An arginine on one of the target's helices sits in the middle of this binding site, with small and hydrophobic residues to one side and glutamates to the other. The target is a ribbon-helix-helix domain-containing protein from Sphingomonadales, and the binder is an antibody Fv.

Target sequence: MPPAYRPPVKRSVTIAGHPTSISLEPMFWDALEAEAARQALPVNALVARIDVERMEADDPPNLTSAIRQWLWRSRPGQIAP

Starting antibody: VH: QVQLLESGAELARPGASVKLSCKASGYTFTDYYMQWVRQRPGQGLEWIGAIFPGNGYTRYSQKFKGKATLTADTSSSTASMQLSSLASEDSAVYYCARLGGNEHYWGQGTSVTVSS VL: DIQMTQSPSSLSASLGGKVTITCKANQDILGFLAWYQHKPGKGPRLLIYYSSNLASGISSRFSGSGSGRDYSFSISNLEPEDAATYYCLQGLRRAYTFGGGTKLEIK

Predicted structure:
């Protein structure tokens, strides 16, 4: 059986014409790809939007943290008690 | 199916306030921004602002800061916009909308008429 | 706020023809631009999203292109129902901005 926890996977994502290295666990890559497909957008477009949004915070998290937080808030039925 | 149902037409005098409502159904209300847009007679569409009902976060066009106040009631899935200090230039049709991605949903529009 | 300059403000064209409308942003909007059709008494209708993708149920007579700050929208094989006002909308940030609109008349 596959392990319950998996290490992050590094991928290059082009944002505004610039390659950006992002490390996310497979479960978050899968969720990000599923959401991009649901919106009919390329993954890099969705990541670029998240990147712009995170910079509006008073103390912006790094991009990988912002992506995980964004996925948590966007996932129906995943409301932490 | 997604529906946005807006409140009825409003007639107001200059200096008054009105509150417009938009009841959402067919999706998880707290997961998407609700946008507000107006169209004055003979003019183009103007974006007013947006609210995220999940946490109450709002954004406003610079033009509408101080004019519009957005709220959301998650128990009734209803977004509201209060327009204050009404003037004749505020006479318009006001829309709520859920924008973004490959799908869009618009309310039917609420007419606001400001006359002395 | 991001400013959108849409041109022309109006145009007239013959049935079966082609028209092109442009929008220019005052900063890079990374392809986050939609095109809407608006007719009196109806809500706006989404035609194009993410600069070039057709919305669900929209004819391939409508098309969009562009990147960065400069975007174009075209209607080919014009039909009487295409008479409307067309708007671009930038959606990069939550503070969206419409272009000024283009009124299309069909002769």
């Amino acid at each position: 059986m596959p392990p319950a926890y998996r290490p992050p996977v590094k991928r290059s994502v082009t944002i505004a014409g610039h390659p950006t290295s992002i490390s996310l666990e497979p479960m978050f890559w899968d969720a990000l790809e599923a959401e991009a497909a649901r919106q009919a957008l390329p993954v890099n477009a969705l990541v670029a939007r998240i990147d712009v949004e995170r910079m509006e915070a008073d103390d912006p998290p790094n991009l990988t943290s912002a992506i995980r937080q964004w996925l948590w808030r966007s996932r129906p039925g995943q409301i932490a008690p | 199916q997604v529906q946005l149902l807006e409140s009825g037409a409003e007639l107001a005098r200059p200096g008054a306030s009105v509150k417009l409502s938009c009841k959402a159904s067919g999706y998880t209300f707290t997961d998407y921004y609700m946008q507000w847009v107006r169209q004055r007679p003979g003019q183009g569409l103007e974006w007013i602002g947006a609210i995220f009902p999940g946490n109450g976060y709002t954004r406003y066009s610079q033009k509408f800061k101080g004019k519009a106040t957005l709220t959301a009631d998650t128990s009734s899935s209803t977004a509201s916009m209060q327009l204050s200090s009404l003037a004749s230039e505020d006479s318009a049709v006001y829309y709520c909308a859920r924008l973004g991605g490959n799908e869009h949903y618009w309310g039917q529009g609420t007419s606001v008429t400001v006359s002395s | 706020d991001i400013q959108m300059t849409q041109s022309p403000s109006s145009l007239s064209a013959s049935l079966g023809g082609k028209v092109t409308i442009t929008c220019k942003a005052n900063q890079d909007i990374l392809g986050f631009l939609a095109w809407y059709q608006h007719k009196p008494g109806k809500g706006p209708r989404l035609l194009i999203y993410y600069s070039s993708n057709l919305a669900s149920g929209i004819s391939s007579r409508f098309s969009g292109s562009g990147s960065g700050r400069d975007y174009s929208f075209s209607i080919s094989n014009l039909e009487p129902e295409d008479a409307a006002t067309y708007y671009c909308l930038q959606g990069l940030r939550r503070a969206y901005t419409f272009g000024g609109g283009t009124k299309l008349e069909i002769k």

Every structure and binding outcome here is a computer prediction rather than a measurement. Residues are numbered sequentially along each chain, without an antibody numbering scheme.

That arginine is target Arg49. At the start it lies against light-chain Phe32 and hydrogen-bonds to the backbone of light-chain Gly91. Light-chain Arg93 and Arg94 form salt bridges with target Glu56 and Glu53, while light-chain Tyr49 and Tyr50 cover the target loop from Ala40 to Pro42. Heavy-chain Tyr32 and Asn102 meet target Arg38 and Ala40. This design is the running best until a mutant beats it.

Computationally, the mutant carrying heavy-chain Met34→Ile binds comparably to the running best. Neither hydrophobic side chain makes steady contact with the target from this CDR-H1 position. The pose shifts to no clear benefit, so the methionine stays.

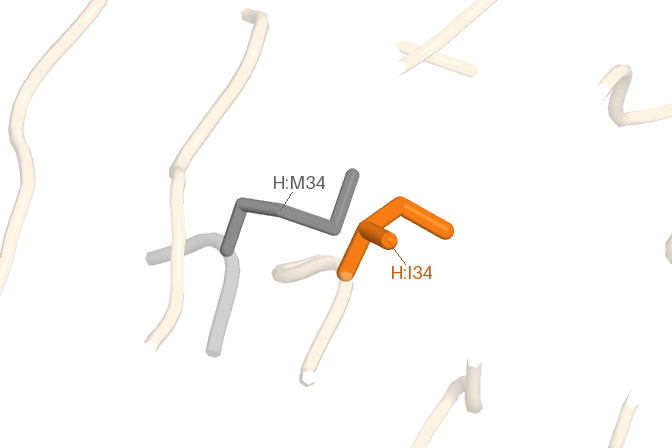
Heavy-chain Met34→Ile, with the old side chain gray and the new one orange; target residues are blue in close-ups, though none is near enough to appear here. Each close-up shows one of several predicted models, with close polar atoms joined by dashes; the description keeps to bonds found in a majority of the models.

Light-chain Gly91→Phe with light-chain Tyr96→Glu, set against the running best, is predicted to bind better. In CDR-L3, Phe91 keeps the backbone hydrogen bond to target Arg49, and Glu96 forms a salt bridge with that arginine where the tyrosine had no steady contact. Light-chain Phe32 and Tyr49 also gain packing against target Leu41, and Tyr49 against target Gln39. Pairing the arginine with a negative charge plausibly helps, though the two replacements' effects cannot be separated. Both are carried forward.

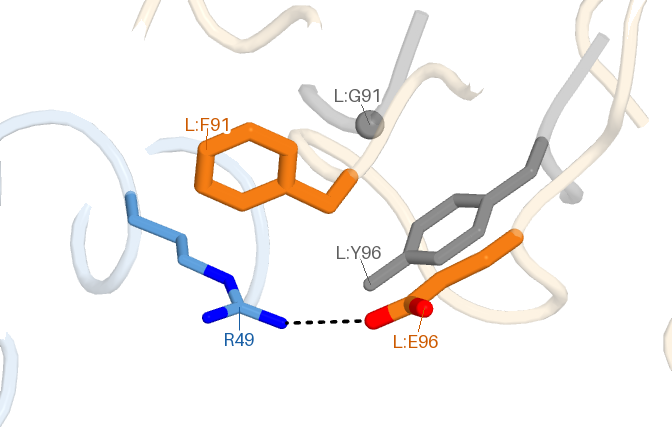
Light-chain Gly91→Phe and Tyr96→Glu beside target Arg49.

Applied together, light-chain Arg93→Gly and Arg94→Tyr are predicted to be severely detrimental to binding. Arg93 lay against target Val52 and paired with target Glu56, while Arg94 paired with target Glu53, despite sitting near the like charge of target Arg49. The mutant cannot be placed reliably, so its contacts are unknown. Removing the positive charges that face this acidic patch is a likely cause, and both arginines stay.

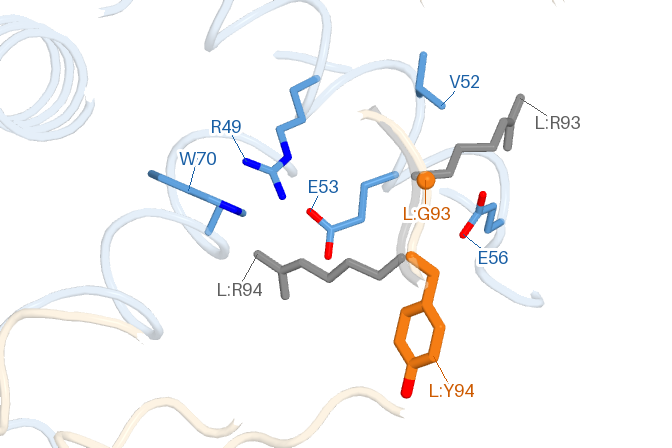
Light-chain Arg93→Gly and Arg94→Tyr with target Arg49, Val52, Glu53, Glu56 and Trp70.

The mutant with heavy-chain Gly101→His and light-chain Tyr49→Trp shows a loss in computed affinity. Gly101, in CDR-H3, only grazed target Arg38, Gln39 and Ala40. Tyr49, a framework residue, hydrogen-bonded to the backbone of target Gln39 and rested on Gln39, Ala40 and Leu41. Both replacements add bulk beside the same stretch of target, but without a trustworthy pose, crowding is only a guess. Neither is kept.

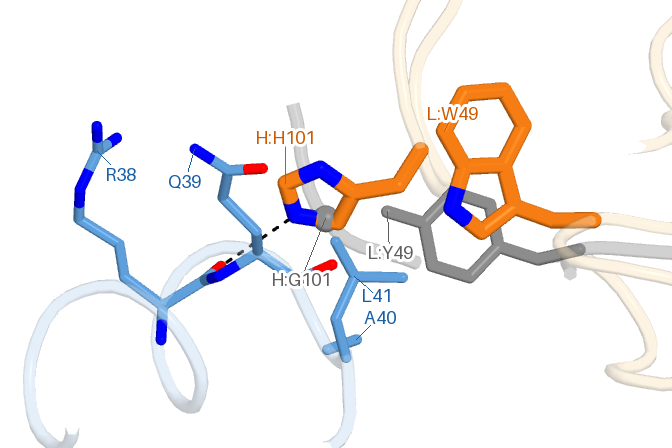
Heavy-chain Gly101→His and light-chain Tyr49→Trp with target Arg38, Gln39, Ala40 and Leu41.

In the model, the binder carrying heavy-chain Tyr33→Glu and Phe52→Tyr binds more favorably than the running best. Phe52, in CDR-H2, already leaned on target Ser74, and tyrosine keeps that contact while adding a hydrogen bond to the serine's backbone. Heavy-chain position 33 has no steady contact before or after. Elsewhere, light-chain Arg94 gains packing against target Glu53, and heavy-chain Tyr32 loses its packing against target Arg38. The new hydroxyl is an appealing explanation, but Glu33 could contribute indirectly. Both replacements join the running best.

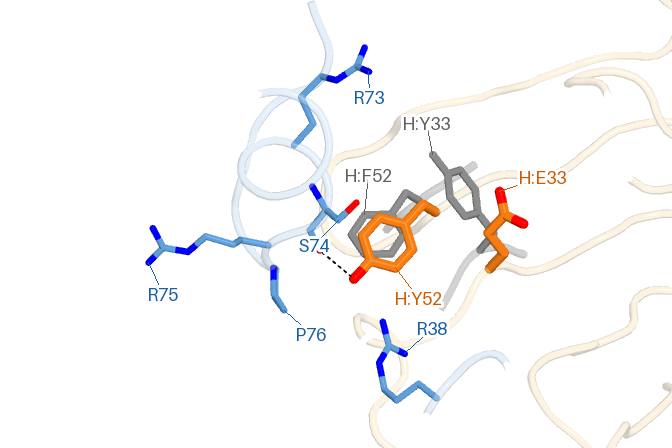
Heavy-chain Tyr33→Glu and Phe52→Tyr with target Arg38, Arg73, Ser74, Arg75 and Pro76.

Compared with the running best, heavy-chain Gly54→Ala plus light-chain Phe32→Trp gives worse predicted binding. Trp32 retains the CDR-L1 contacts with target Leu41, Ala45 and Arg49, reaches Leu46, and hydrogen-bonds to the backbone of Ala45. However, the pose shifts, and Ala54 lacks the glycine's backbone hydrogen bonds to target Gly77 and Gln78. Heavy-chain Tyr52 also loses its packing against target Ser74, and heavy-chain Asn55 its bond to target Arg73. The losses along CDR-H2 seem to outweigh the gains, and the pair is dropped.

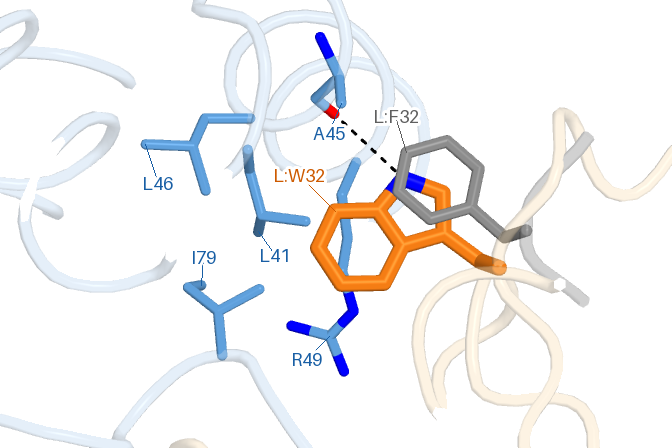
Light-chain Phe32→Trp among target Leu41, Ala45, Leu46, Arg49 and Ile79.

Together, heavy-chain Gly101→Lys and light-chain Arg94→Gly are expected to weaken binding. The lysine settles against target Gln39 and Ala40, which the glycine hardly reached, while Gly94 gives up the arginine's contact with target Glu53. Light-chain Arg93 picks up packing against that glutamate, and light-chain Leu92 trades its packing against target Arg49 and Val52 for a backbone hydrogen bond to Arg49. Either replacement could be responsible, and neither is retained.

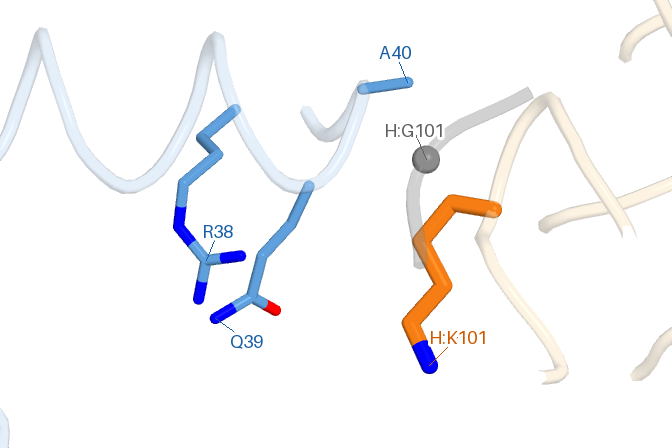
Heavy-chain Gly101→Lys beside target Arg38, Gln39 and Ala40.

For heavy-chain Gly101→Ile with light-chain Tyr50→Ile, the prediction is a large loss in affinity. Tyr50, in CDR-L2, covered target Leu41, Pro42 and Ala45, a nonpolar patch suited to a broad ring. Isoleucine may cover it poorly, and the other isoleucine may crowd the target near Gln39. No dependable pose emerges to check either idea, and the running best stands.

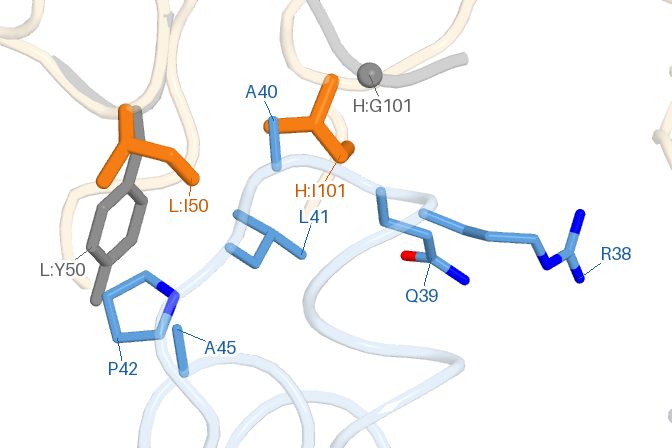
Heavy-chain Gly101→Ile and light-chain Tyr50→Ile, laid onto the earlier design's pose, with target Arg38 through Pro42 and Ala45.

With heavy-chain Gly101→Ala alone, the modelled binding compares unfavorably with the running best. Alanine rests against target Gln39, where glycine merely brushed Arg38, Gln39 and Ala40. Since even a methyl group carries a cost, the loop may need glycine's small size or its unusual backbone freedom. The glycine stays.

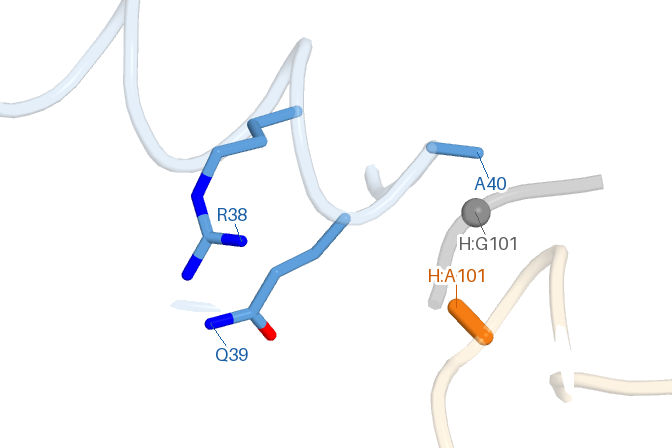
Heavy-chain Gly101→Ala beside target Arg38, Gln39 and Ala40.

Light-chain Leu92→Tyr, against the running best, is computed to bind far worse. This CDR-L3 leucine fitted against target Arg49 and Val52, and the mutant has no reliable placement. A longer, rigid ring with a polar tip probably fits that part of the helix poorly, so leucine is retained.

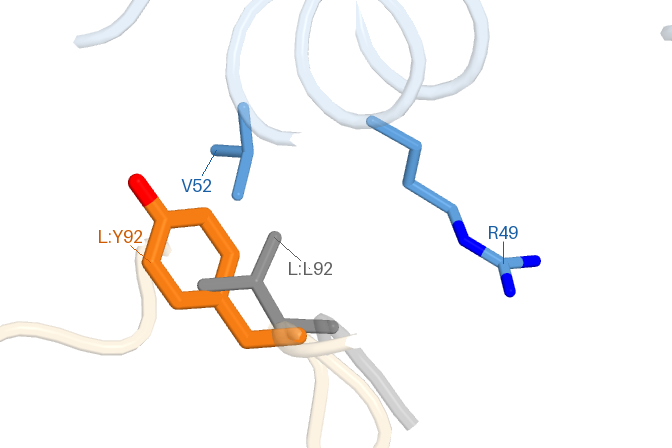
Light-chain Leu92→Tyr with target Arg49 and Val52.

Restoring two starting residues, heavy-chain Tyr52→Phe and light-chain Phe91→Gly, is predicted to be detrimental to binding. Phe52 loses the hydrogen bond and packing with target Ser74 and only skims target Arg73. Light-chain position 91 touches target Arg49 lightly in both designs, with the glycine also grazing target Ala80 and Pro81. The contacts point toward the missing hydroxyl, though the paired change cannot prove it. Tyr52 and Phe91 remain.

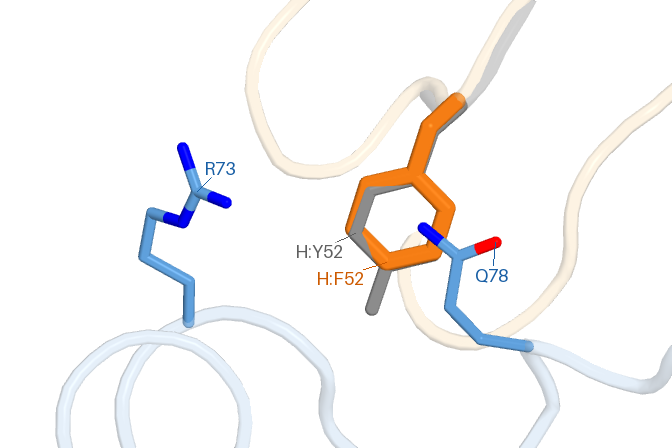
Heavy-chain Tyr52→Phe, with the old binder laid onto the new pose, near target Arg73 and Gln78.

The heavy-chain Gly100→Leu mutant shows a gain in predicted affinity. Glycine made no steady contact from this CDR-H3 position, whereas leucine lies against target Arg38 and Gln39. Both have polar tips on hydrocarbon stems, and covering those stems may explain the gain. Leu100 enters the running best, right beside a glycine where even alanine was unfavorable.

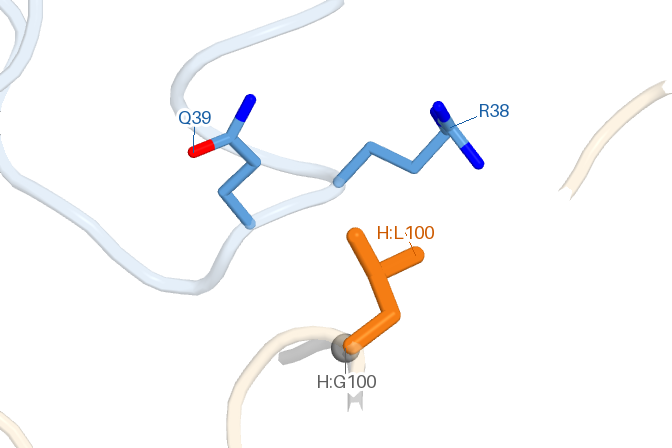
Heavy-chain Gly100→Leu with target Arg38 and Gln39.

Computationally, the binder carrying heavy-chain Thr30→Tyr and light-chain Phe32→Trp binds less favorably than the running best. Tyr30 turns a glancing CDR-H1 contact with target Pro76 into packing. Trp32 keeps the phenylalanine's contacts and again bonds to the backbone of target Ala45, and light-chain Leu30 reaches target Ala16. Meanwhile, light-chain Tyr49 lets go of target Gln39 and moves its hydrogen bond to the backbone of Ala40. Both mutants containing Trp32 fare worse, which casts suspicion on the larger ring without isolating it. The pair is discarded.

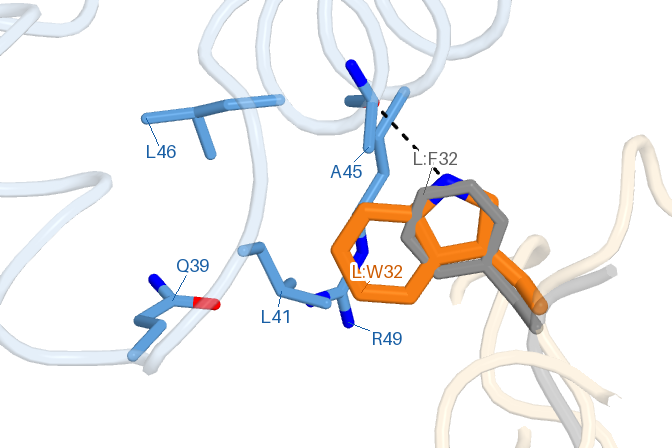
Light-chain Phe32→Trp with target Gln39, Leu41, Ala45, Leu46 and Arg49.

Heavy-chain Asp31→Ser plus light-chain Ser51→Thr comes out about equivalent to the running best in predicted binding. Heavy-chain position 31 hydrogen-bonds to target Arg38 through its backbone, which serine can do as well as aspartate. Light-chain position 51 has no steady contact either way. Heavy-chain Gly54 gains a backbone bond with target Gln78 to no evident advantage, and neither replacement is adopted.

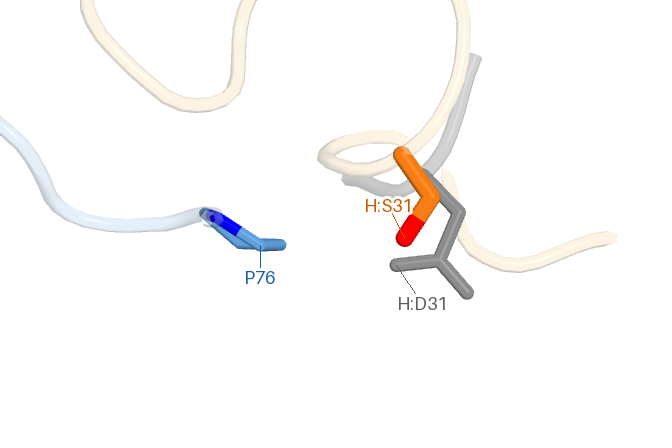
Heavy-chain Asp31→Ser near target Pro76.

Applied to this binder, heavy-chain Leu100→Gly and light-chain Glu96→Tyr are predicted to hurt binding. The leucine's contacts with target Arg38 and Gln39 disappear, although heavy-chain Tyr32 regains packing against Arg38. Glu96 no longer shows a steady salt bridge in the running best, and Tyr96 only brushes target Arg49. Losing the leucine, which helped on its own, is the likelier cause, leaving the glutamate's value uncertain. Leu100 and Glu96 both stay.

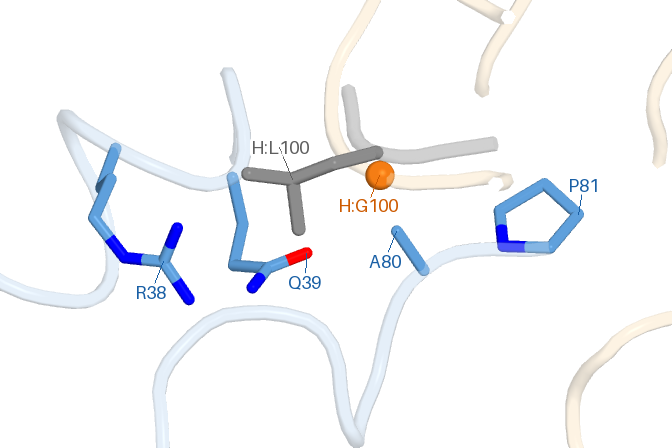
Heavy-chain Leu100→Gly with target Arg38, Gln39, Ala80 and Pro81.

Heavy-chain Gly101→Gln brings a large loss in modelled affinity. Glutamine presses against target Gln39, which glycine scarcely touched, while light-chain Tyr49 loses its packing there and light-chain Leu30 gains contact with target Ala16. These modest changes do not explain the size of the drop, though it fits a need for glycine at this point in the loop. The mutant is set aside.

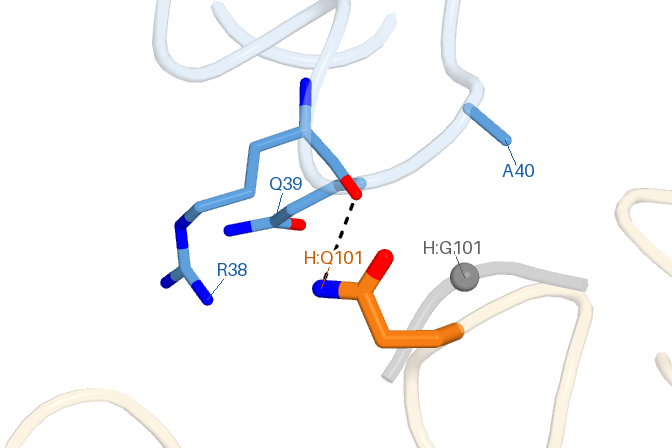
Heavy-chain Gly101→Gln beside target Arg38, Gln39 and Ala40.

The binder carrying light-chain Tyr49→Trp alone is computed to bind comparably to the running best. Tryptophan keeps the hydrogen bond to the backbone of target Gln39 and adds one to Ala40. It still rests on Ala40 but gives up packing against Gln39 and Leu41, apparently an even trade, so tyrosine stays. This suggests that heavy-chain His101 was the liability in the earlier pairing, although the surrounding design has since changed.

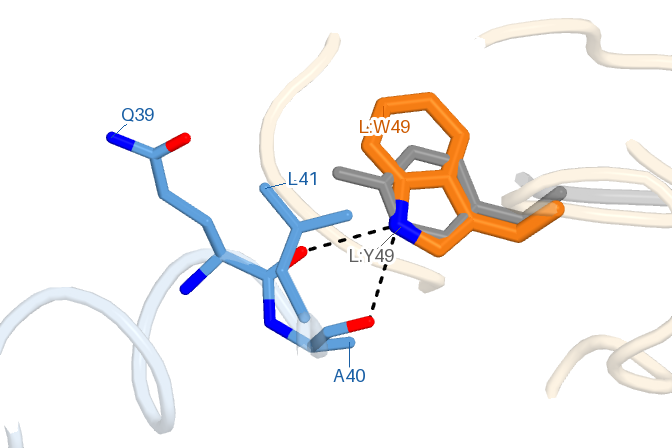
Light-chain Tyr49→Trp with target Gln39, Ala40 and Leu41.

The overall best design carries heavy-chain Tyr33→Glu, Phe52→Tyr and Gly100→Leu with light-chain Gly91→Phe and Tyr96→Glu. It is predicted to bind far better than the start, and its interface is modelled with confidence.

Final antibody: VH: QVQLLESGAELARPGASVKLSCKASGYTFTDYEMQWVRQRPGQGLEWIGAIYPGNGYTRYSQKFKGKATLTADTSSSTASMQLSSLASEDSAVYYCARLLGNEHYWGQGTSVTVSS VL: DIQMTQSPSSLSASLGGKVTITCKANQDILGFLAWYQHKPGKGPRLLIYYSSNLASGISSRFSGSGSGRDYSFSISNLEPEDAATYYCLQFLRRAETFGGGTKLEIK

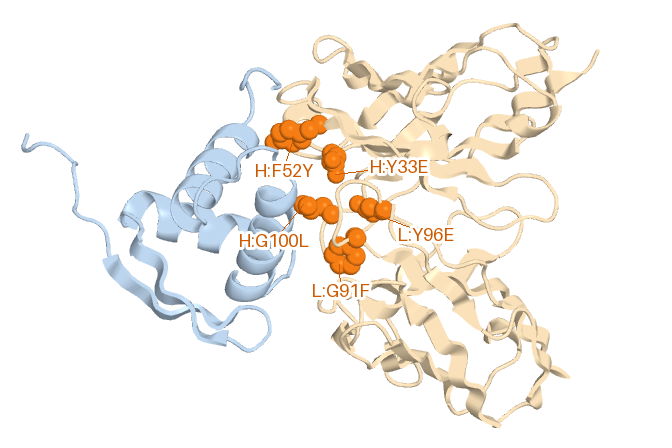
The whole final complex, with the target pale blue, the binder pale orange and the side chains that differ from the start as orange spheres.

Around target Arg49, the predictions favor close packing and a backbone hydrogen bond, supplied by light-chain Phe32, Leu92 and Phe91. Further along the helix, they favor positive charges at light-chain positions 93 and 94, facing target Glu56 and Glu53. The new glutamates at light-chain position 96 and heavy-chain position 33 arrived in successful pairs, but neither holds a steady contact in the final complex.

Over the target's stretch from Arg38 to Ala45, the predictions favor aromatic rings at light-chain positions 49 and 50, with tyrosine or tryptophan acceptable at 49, and a hydrophobic leucine at heavy-chain position 100. Along target Arg73 to Gly77, they favor hydrogen bonds to the backbone from heavy-chain Tyr52, Gly54 and Asn55.

They argue against replacing heavy-chain Gly101, putting a bulky ring at light-chain position 92, or removing both CDR-L3 arginines. On the evidence of paired replacements, tryptophan at light-chain position 32, isoleucine at light-chain position 50 and alanine at heavy-chain position 54 are also best avoided. Several mutants add contacts and still lose predicted affinity, so a new contact needs to be judged along with what happens to its neighbors.